Scientist: The target is a CsbD-like domain-containing protein from Alphaproteobacteria, possibly just one domain of it, and the binder is a nanobody. Both are numbered sequentially, without an antibody numbering scheme.

Target: MNALDDLKADLVKLRGEAEVQVHLATMEAKQEWGNIEAKWNRFVAEAGLHKSGEEIGTALQNLGNELRDAYRRLKKAL

Starting nanobody: QVQLQESGGGLVQPGGSLRLSCAASGDTSSIGSVGWYRQAPGHQRELVAVKGTLGFAGYTESVKGRFTISRDNARKMVYLQMNSLKPEDTAVYYCNAVPWSGDILDIDFYAYWGQGTQVTVSS

The two are predicted to dock like this:
């Protein structure tokens, strides 16, 4: 298992947890979810271009970290 | 597999409007989020708009208030309404689709892409 696979698993879990909380939350939280989902779409697309056996690049790692932080901040605020 | 086909691009004057369409076919029940990206010559492809789960949309800052993404699941269509067009919006526009969840047991993430439709904004 490599760093990208660990990041994918982490993000899938965090996304699922945050989505449940957003569904029950204020309109402001739901609108922020739209912004975060744009980052998710971008992460999935870029991760899907990653070649097997390559080290995760800095750009994809940074995008994943931004997304992780966004989920954690959203969950903390709810 | 999912196939995506864009249409509705063209030449328009600054201040004008266009509506892009993206038709989805194949196994469309797996699609979770849909989006529009664009790429101008000499530039990297950039995100324009995404409609995610729960039905809320996210936009890149330069198009907020001017562009609207919408989705018609019954017709298997995704739209991008582009108003108040500027020369800076000139690009090839690509529709994409991402599965509604990544399966933790399936570590291969993927997105589906259309072939693109050209939008040109000039006098």
């Amino acid at each position: 298992m490599n760093a990208l696979d660990d990041l994918k698993a982490d993000l899938v879990k965090l996304r699922g947890e945050a989505e449940v909380q957003v569904h029950l939350a204020t309109m402001e939280a739901k609108q922020e979810w739209g912004n975060i989902e744009a980052k998710w779409n971008r992460f999935v697309a870029e991760a899907g271009l990653h070649k097997s056996g390559e080290e995760i690049g800095t750009a994809l790692q940074n995008l994943g970290n931004e997304l992780r932080d966004a989920y954690r901040r959203l969950k903390k605020a709810l | 597999q999912v196939q995506l086909q864009e249409s509705g691009g063209g030449l328009v004057q600054p201040g004008g409007s266009l509506r892009l369409s993206c038709a989805a076919s194949g196994d469309t029940s797996s699609i979770g989020s849909v989006g529009w990206y664009r790429q101008a010559p000499g530039h990297q492809r950039e995100l324009v708009a995404v409609k995610g789960t729960l039905g809320f949309a996210g936009y890149t800052e330069s198009v907020k208030g001017r562009f609207t993404i919408s989705r018609d699941n019954a017709r298997k269509m995704v739209y991008l309404q582009m108003n108040s067009l500027k020369p800076e919006d000139t690009a090839v526009y690509y529709c994409n689709a991402v599965p509604w969840s990544g399966d933790i047991l399936d570590i291969d993430f993927y997105a589906y892409w259309g072939q693109g439709t050209q939008v040109t904004v000039s006098s």

Where does it sit?

Colleague: On a helical surface. CDR2 lies near target E19, W33 and A38, CDR3 covers target W40, F43 and V44, and binder S33, Y37 and N96 hydrogen-bond to target N41. All structures and effects on binding here come from computation, not measurement. Each step is compared with the parent, the best design so far.

Scientist: Take F56Y in CDR2, where the phenylalanine rests against target M27 and K30.

Colleague: Predicted affinity is essentially unchanged, so the parent stays. Tyrosine keeps K30 but loses M27, and binder W100 loses a backbone hydrogen bond to target R15. The hydroxyl appears to add nothing.

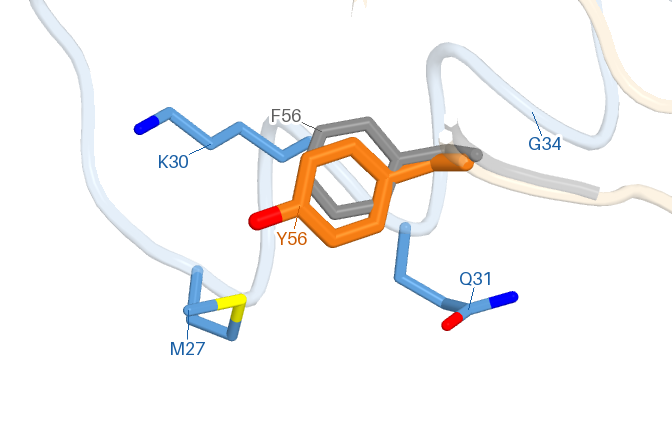
F56Y near target M27, K30, Q31 and G34, with the old side chain gray, the new one orange and target residues blue. The close-ups each come from a single predicted structure, whose polar contacts are dashed; the description keeps to bonds found in a majority of the models.

Scientist: What about G58I? This glycine makes a backbone-to-backbone hydrogen bond with target G34.

Colleague: It is expected to enhance affinity and becomes the parent. Isoleucine lies against target G34, N35 and A38. Small helix residues leave room for a side chain, and covering that surface probably outweighs losing the backbone bond and binder T53's bond to target E19.

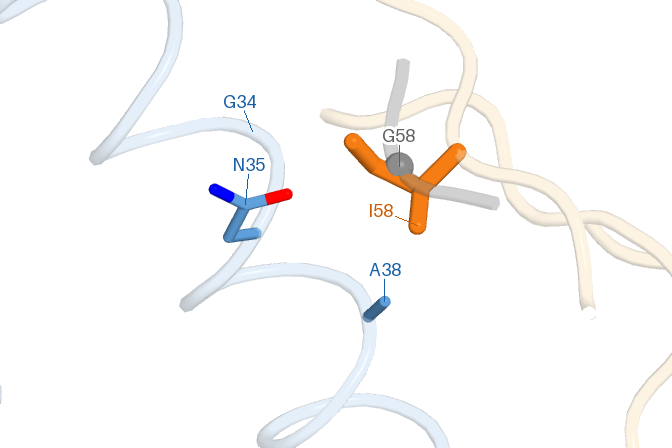
G58I beside target G34, N35 and A38.

Scientist: Next is S33F/G52R/I58V/N96D. Binder S33 and N96 bond to target N41, G52 grazes target E37, and I58 covers the patch just described.

Colleague: The predicted effect is strongly negative, and the parent stays. The variant has no reliable placement on the target. Disturbing N41's partners could be responsible, but no substitution can be singled out.

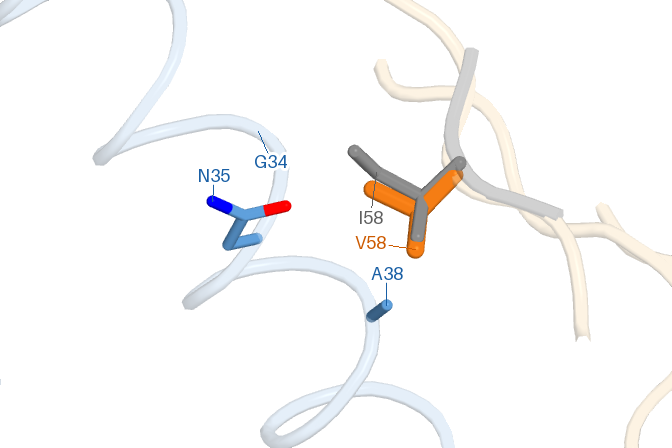
I58V near target G34, N35 and A38, with the variant laid onto the earlier design's pose.

Scientist: And V50T? That CDR2 valine touches target A38 and N41.

Colleague: It underperforms in silico and is dropped. Threonine keeps both contacts, while binder F109 loses target V12. In this pose, a hydroxyl replacing a methyl may be partly buried without gaining a hydrogen bond.

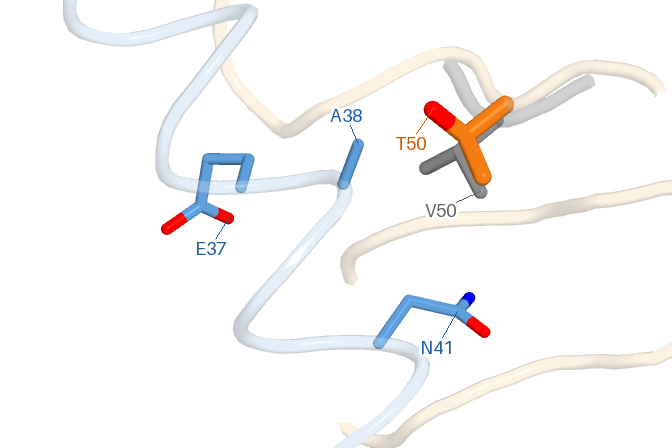
V50T beside target E37, A38 and N41.

Scientist: How does Y110V fare, given that this CDR3 tyrosine only brushes target V44?

Colleague: It is computed to be neutral and is not kept. Valine brushes V44 too, and binder Y37 regains a bond to the backbone of target R42. The ring seems to contribute little.

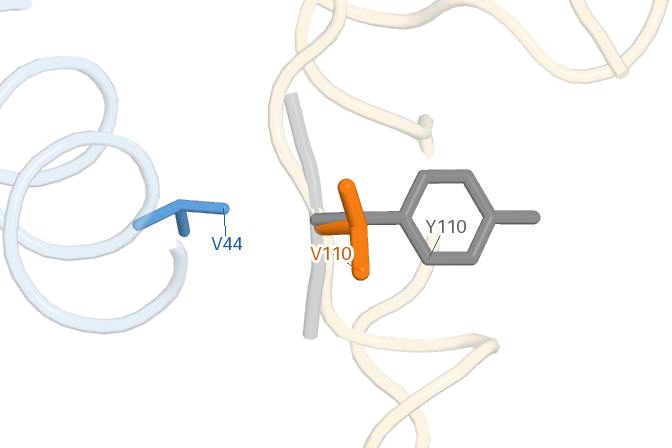
Y110V near target V44.

Scientist: Then S33Y/L105T/I107R/Y110F. Binder S33 bonds to target N41, L105 has no lasting contact, I107 skims target D5 and K8, and Y110 skims V44.

Colleague: Together they are computed to be highly unfavorable, so the parent stands. The binding pose is uncertain. An aromatic ring at binder position 33 again accompanies a large loss, perhaps by crowding target N41, though neither case isolates it.

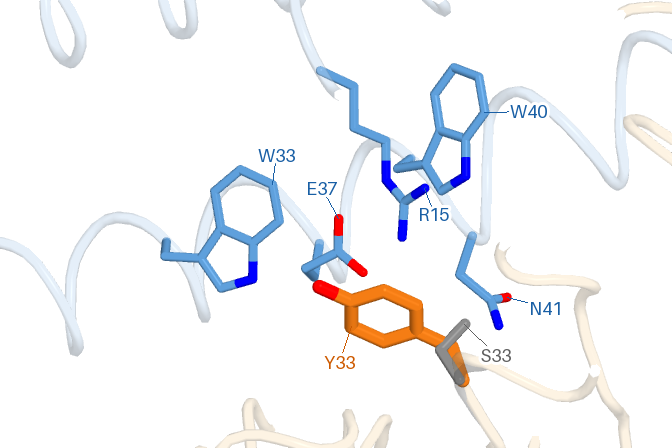
S33Y near target W33, E37, W40 and N41, with the variant laid onto the earlier design's pose.

Scientist: What happens with F56V/I58R/G102Y/I107V? In the parent, F56 touches target M27, K30 and Q31, and I58 touches G34, N35 and A38. Binder G102 and I107 sit lightly by target V12 and D5/K8, respectively.

Colleague: The set is expected to reduce affinity and is discarded. Binder R58 hydrogen-bonds to target Q31 and N35, Y102 reaches V12, W40 and V44, and V107's backbone bonds to K8. But R58 leaves A38, V56 touches only G34, and binder Y37 and A111 lose packing against target R42 and A45. The new contacts apparently fail to repay those losses.

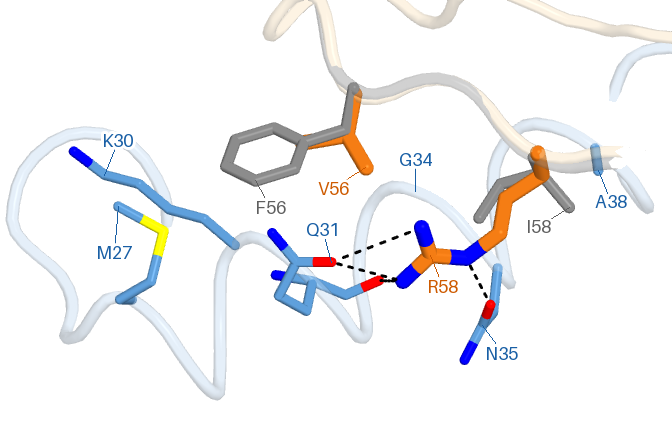
I58R and F56V near target M27, K30, Q31, G34, N35 and A38.

Scientist: Consider V50H/T53V/I58H/W100V. Binder V50 and I58 share target A38, T53 bonds to target W33, and W100 leans on target E19.

Colleague: This badly underperforms in silico, leaving the parent in place. No dependable pose emerges. Two polar rings may fit poorly around A38, and valine cannot make threonine's side-chain hydrogen bond, but the causes are not separable.

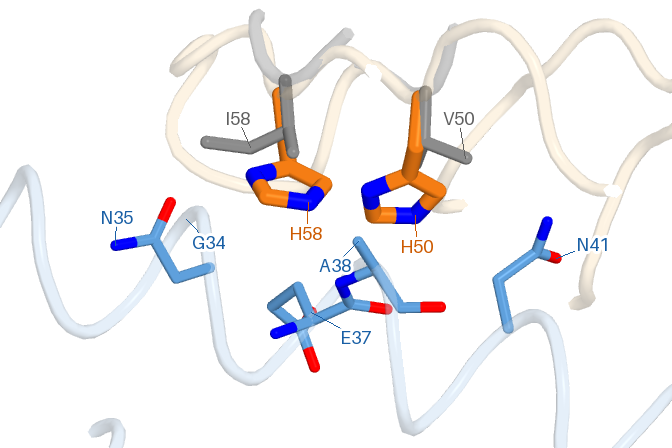
I58H and V50H near target G34, N35, E37, A38 and N41.

Scientist: And G52E alone, where the glycine just grazes target E37?

Colleague: A large drop in affinity is predicted, so glycine stays. The glutamate lies against target G34. It may be repelled by E37, or the loop may need glycine's small size and backbone freedom. Even a residue with little contact can matter.

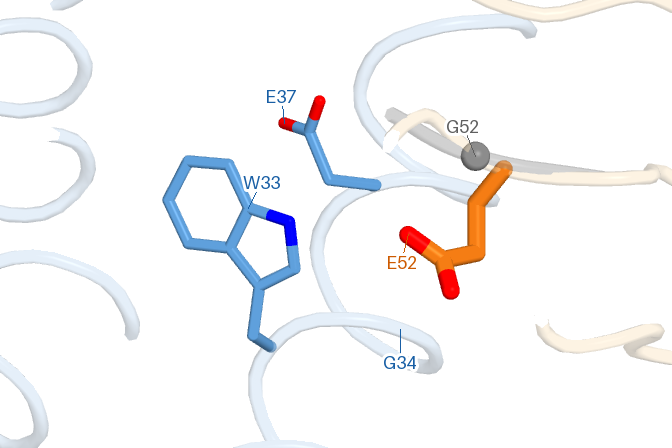
G52E beside target W33, G34 and E37.

Scientist: What of L105M in CDR3? The leucine has no persistent target contact.

Colleague: The predicted effect is negligible, and leucine remains. Methionine finds no steady partner either, which probably explains it.

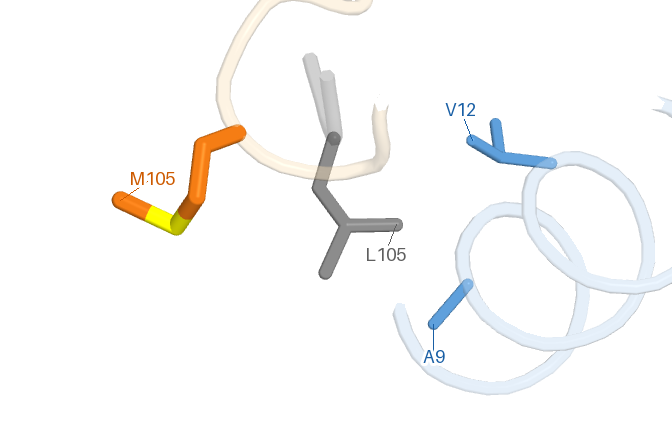
L105M with target A9 and V12.

Scientist: Now Y110W, at the tyrosine that brushes target V44.

Colleague: It performs about like the parent in silico and is set aside. Tryptophan hardly reaches V44, and binder F109 loses target F43. With smaller and larger residues both neutral, this position looks peripheral.

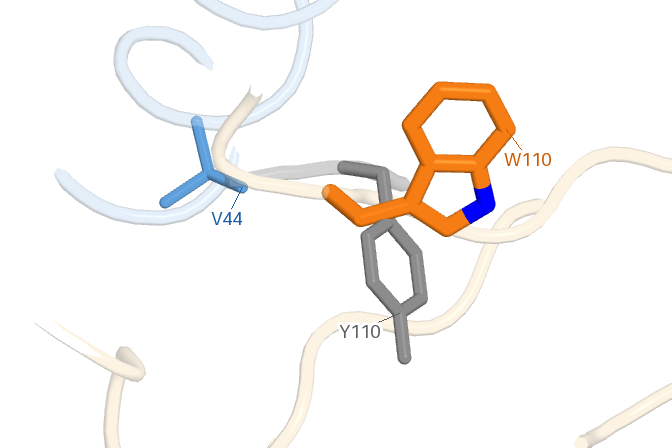
Y110W near target V44.

Scientist: How about V50M/T53M/W100I/I107Y? The old residues meet target A38/N41, W33, E19 and, faintly, D5/K8, in that order.

Colleague: The combination is expected to reduce affinity sharply and is not adopted. Its placement is unresolved. Long methionines might crowd CDR2 against the target, though the CDR3 substitutions could also contribute.

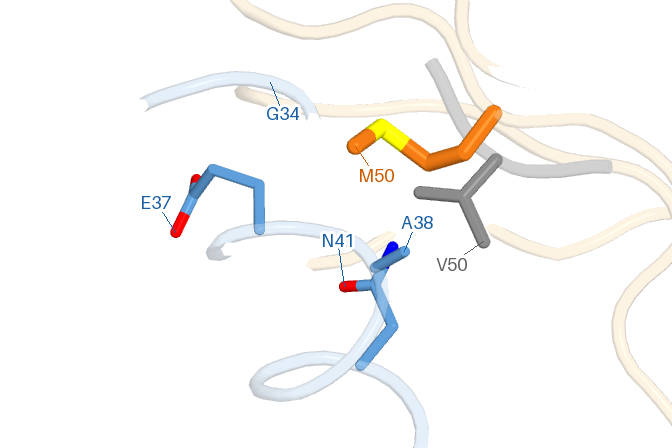
V50M near target G34, E37, A38 and N41.

Scientist: Next, L54V. This CDR2 leucine nestles among target V22, H23, K30 and W33.

Colleague: That is computed to be very unfavorable, so leucine stays. Valine keeps V22, H23 and W33 but misses K30. Binder T53 also loses its bond to target W33, and Y37 its packing against target R42. Leucine's extra reach probably helps seat the loop.

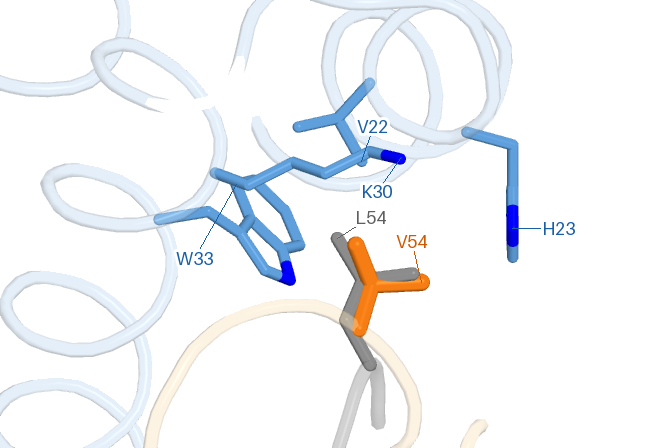
L54V among target V22, H23, K30 and W33.

Scientist: And T53K, replacing the threonine bonded to target W33?

Colleague: The predicted effect is negative, and the parent is retained. Lysine makes no stable contact despite the acidic target residues E19 and E37 nearby. Binder L54 loses target K30, although Y37 regains its bond to R42's backbone. A short polar side chain seems to suit this pose better than a long charged one.

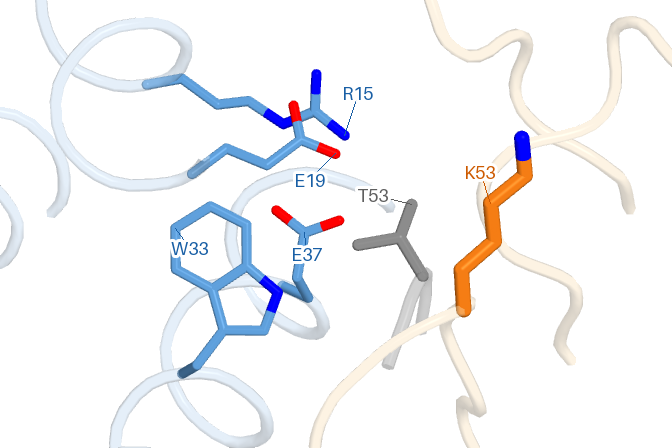
T53K near target R15, E19, W33 and E37.

Scientist: Then V50P/G52S/L54T/L105I. Binder V50 touches target A38 and N41, G52 grazes E37, L54 sits among V22, H23, K30 and W33, and L105 has no steady partner.

Colleague: It underperforms by a wide margin in silico and is dropped. No trustworthy pose is found. Positions 52 and 54 were each sensitive alone, and proline could distort the strand at 50, so several explanations fit.

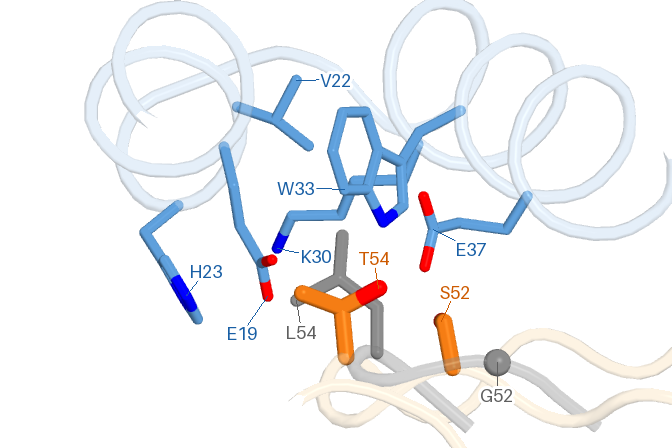
L54T and G52S near target E19, V22, H23, K30, W33 and E37.

Scientist: What about F56N/W100R/F109L/A111V? Binder F56 touches target M27, K30 and Q31, and W100 touches E19. F109 lies among target K8, V12, W40, F43 and V44, and A111 meets A45.

Colleague: These are expected to enhance affinity, and all four enter the parent. The pose shifts. Binder N56 makes a backbone hydrogen bond with target N35, while R100 only skims R15, E19 and E37. L109 keeps phenylalanine's contacts except V12, and V111 meets target V44.

Binder S33 now also presses against target N41, and Y37 bonds to N41's backbone and touches A45 in place of R42. T53 loses target W33, and L54 loses V22. Shedding three aromatic side chains may let the nanobody settle closer around N41, but no one substitution can take the credit.

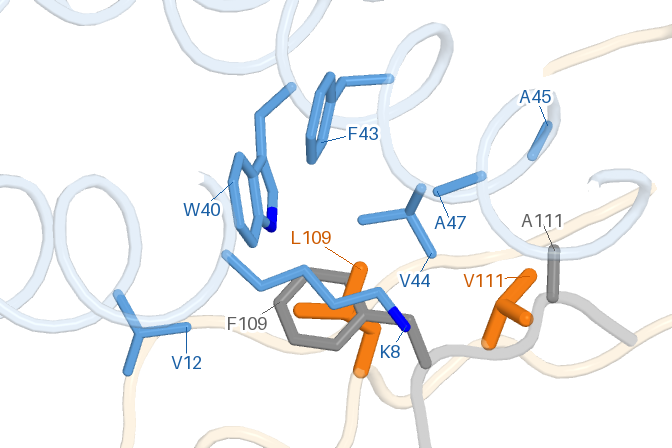
F109L and A111V near target K8, V12, W40, F43, V44 and A45.

Scientist: And V50T/S101A? Binder V50 still touches target A38 and N41. S101 lies against target R15 and E19, with a backbone bond to E19.

Colleague: The pair is computed to be favorable and becomes the parent. A101 keeps serine's contacts, so that hydroxyl appears dispensable. T50 keeps its packing and adds a hydrogen bond to target A38's backbone. V50T lacked this bond when it underperformed earlier, so the shifted pose may give its hydroxyl a partner. S101A could also account for the gain.

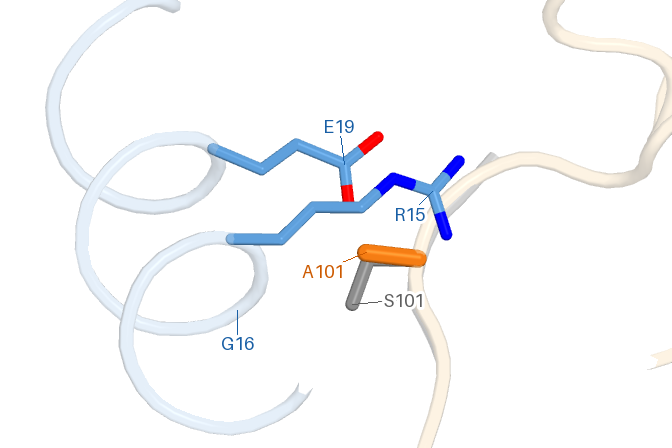
S101A beside target R15, G16 and E19.

Scientist: Which design is best overall?

Colleague: The one carrying V50T/F56N/G58I/W100R/S101A/F109L/A111V. It far outperforms the start in silico, with a confidently predicted interface.

Final nanobody: QVQLQESGGGLVQPGGSLRLSCAASGDTSSIGSVGWYRQAPGHQRELVATKGTLGNAIYTESVKGRFTISRDNARKMVYLQMNSLKPEDTAVYYCNAVPRAGDILDIDLYVYWGQGTQVTVSS

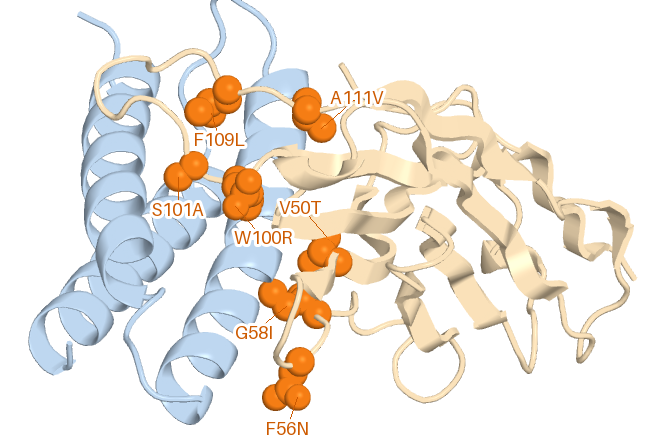
The whole final complex, with the target pale blue, the binder pale orange and side chains that differ from the start as orange spheres.

Scientist: So what does this target want from a binder?

Colleague: The predictions favor polar partners around target N41, supplied by binder S33, Y37 and N96, with nonpolar packing alongside. Binder V98, L109 and V111 gather around target V44, and L109 also reaches K8, W40 and F43. The backbone of binder P99 and A101 bonds to target R15 and E19.

In CDR2, they favor isoleucine at 58 over target A38, leucine at 54 reaching target K30, and glycine at 52. Position 50 suits a compact residue, with threonine apparently useful only when its hydroxyl has a partner. The substitutions tried alone at 105 and 110 make little predicted difference.

They argue against glutamate at 52, lysine at 53 and shortening L54. Bulky residues at 33 or 50 also look risky, though that evidence comes only from combined substitutions.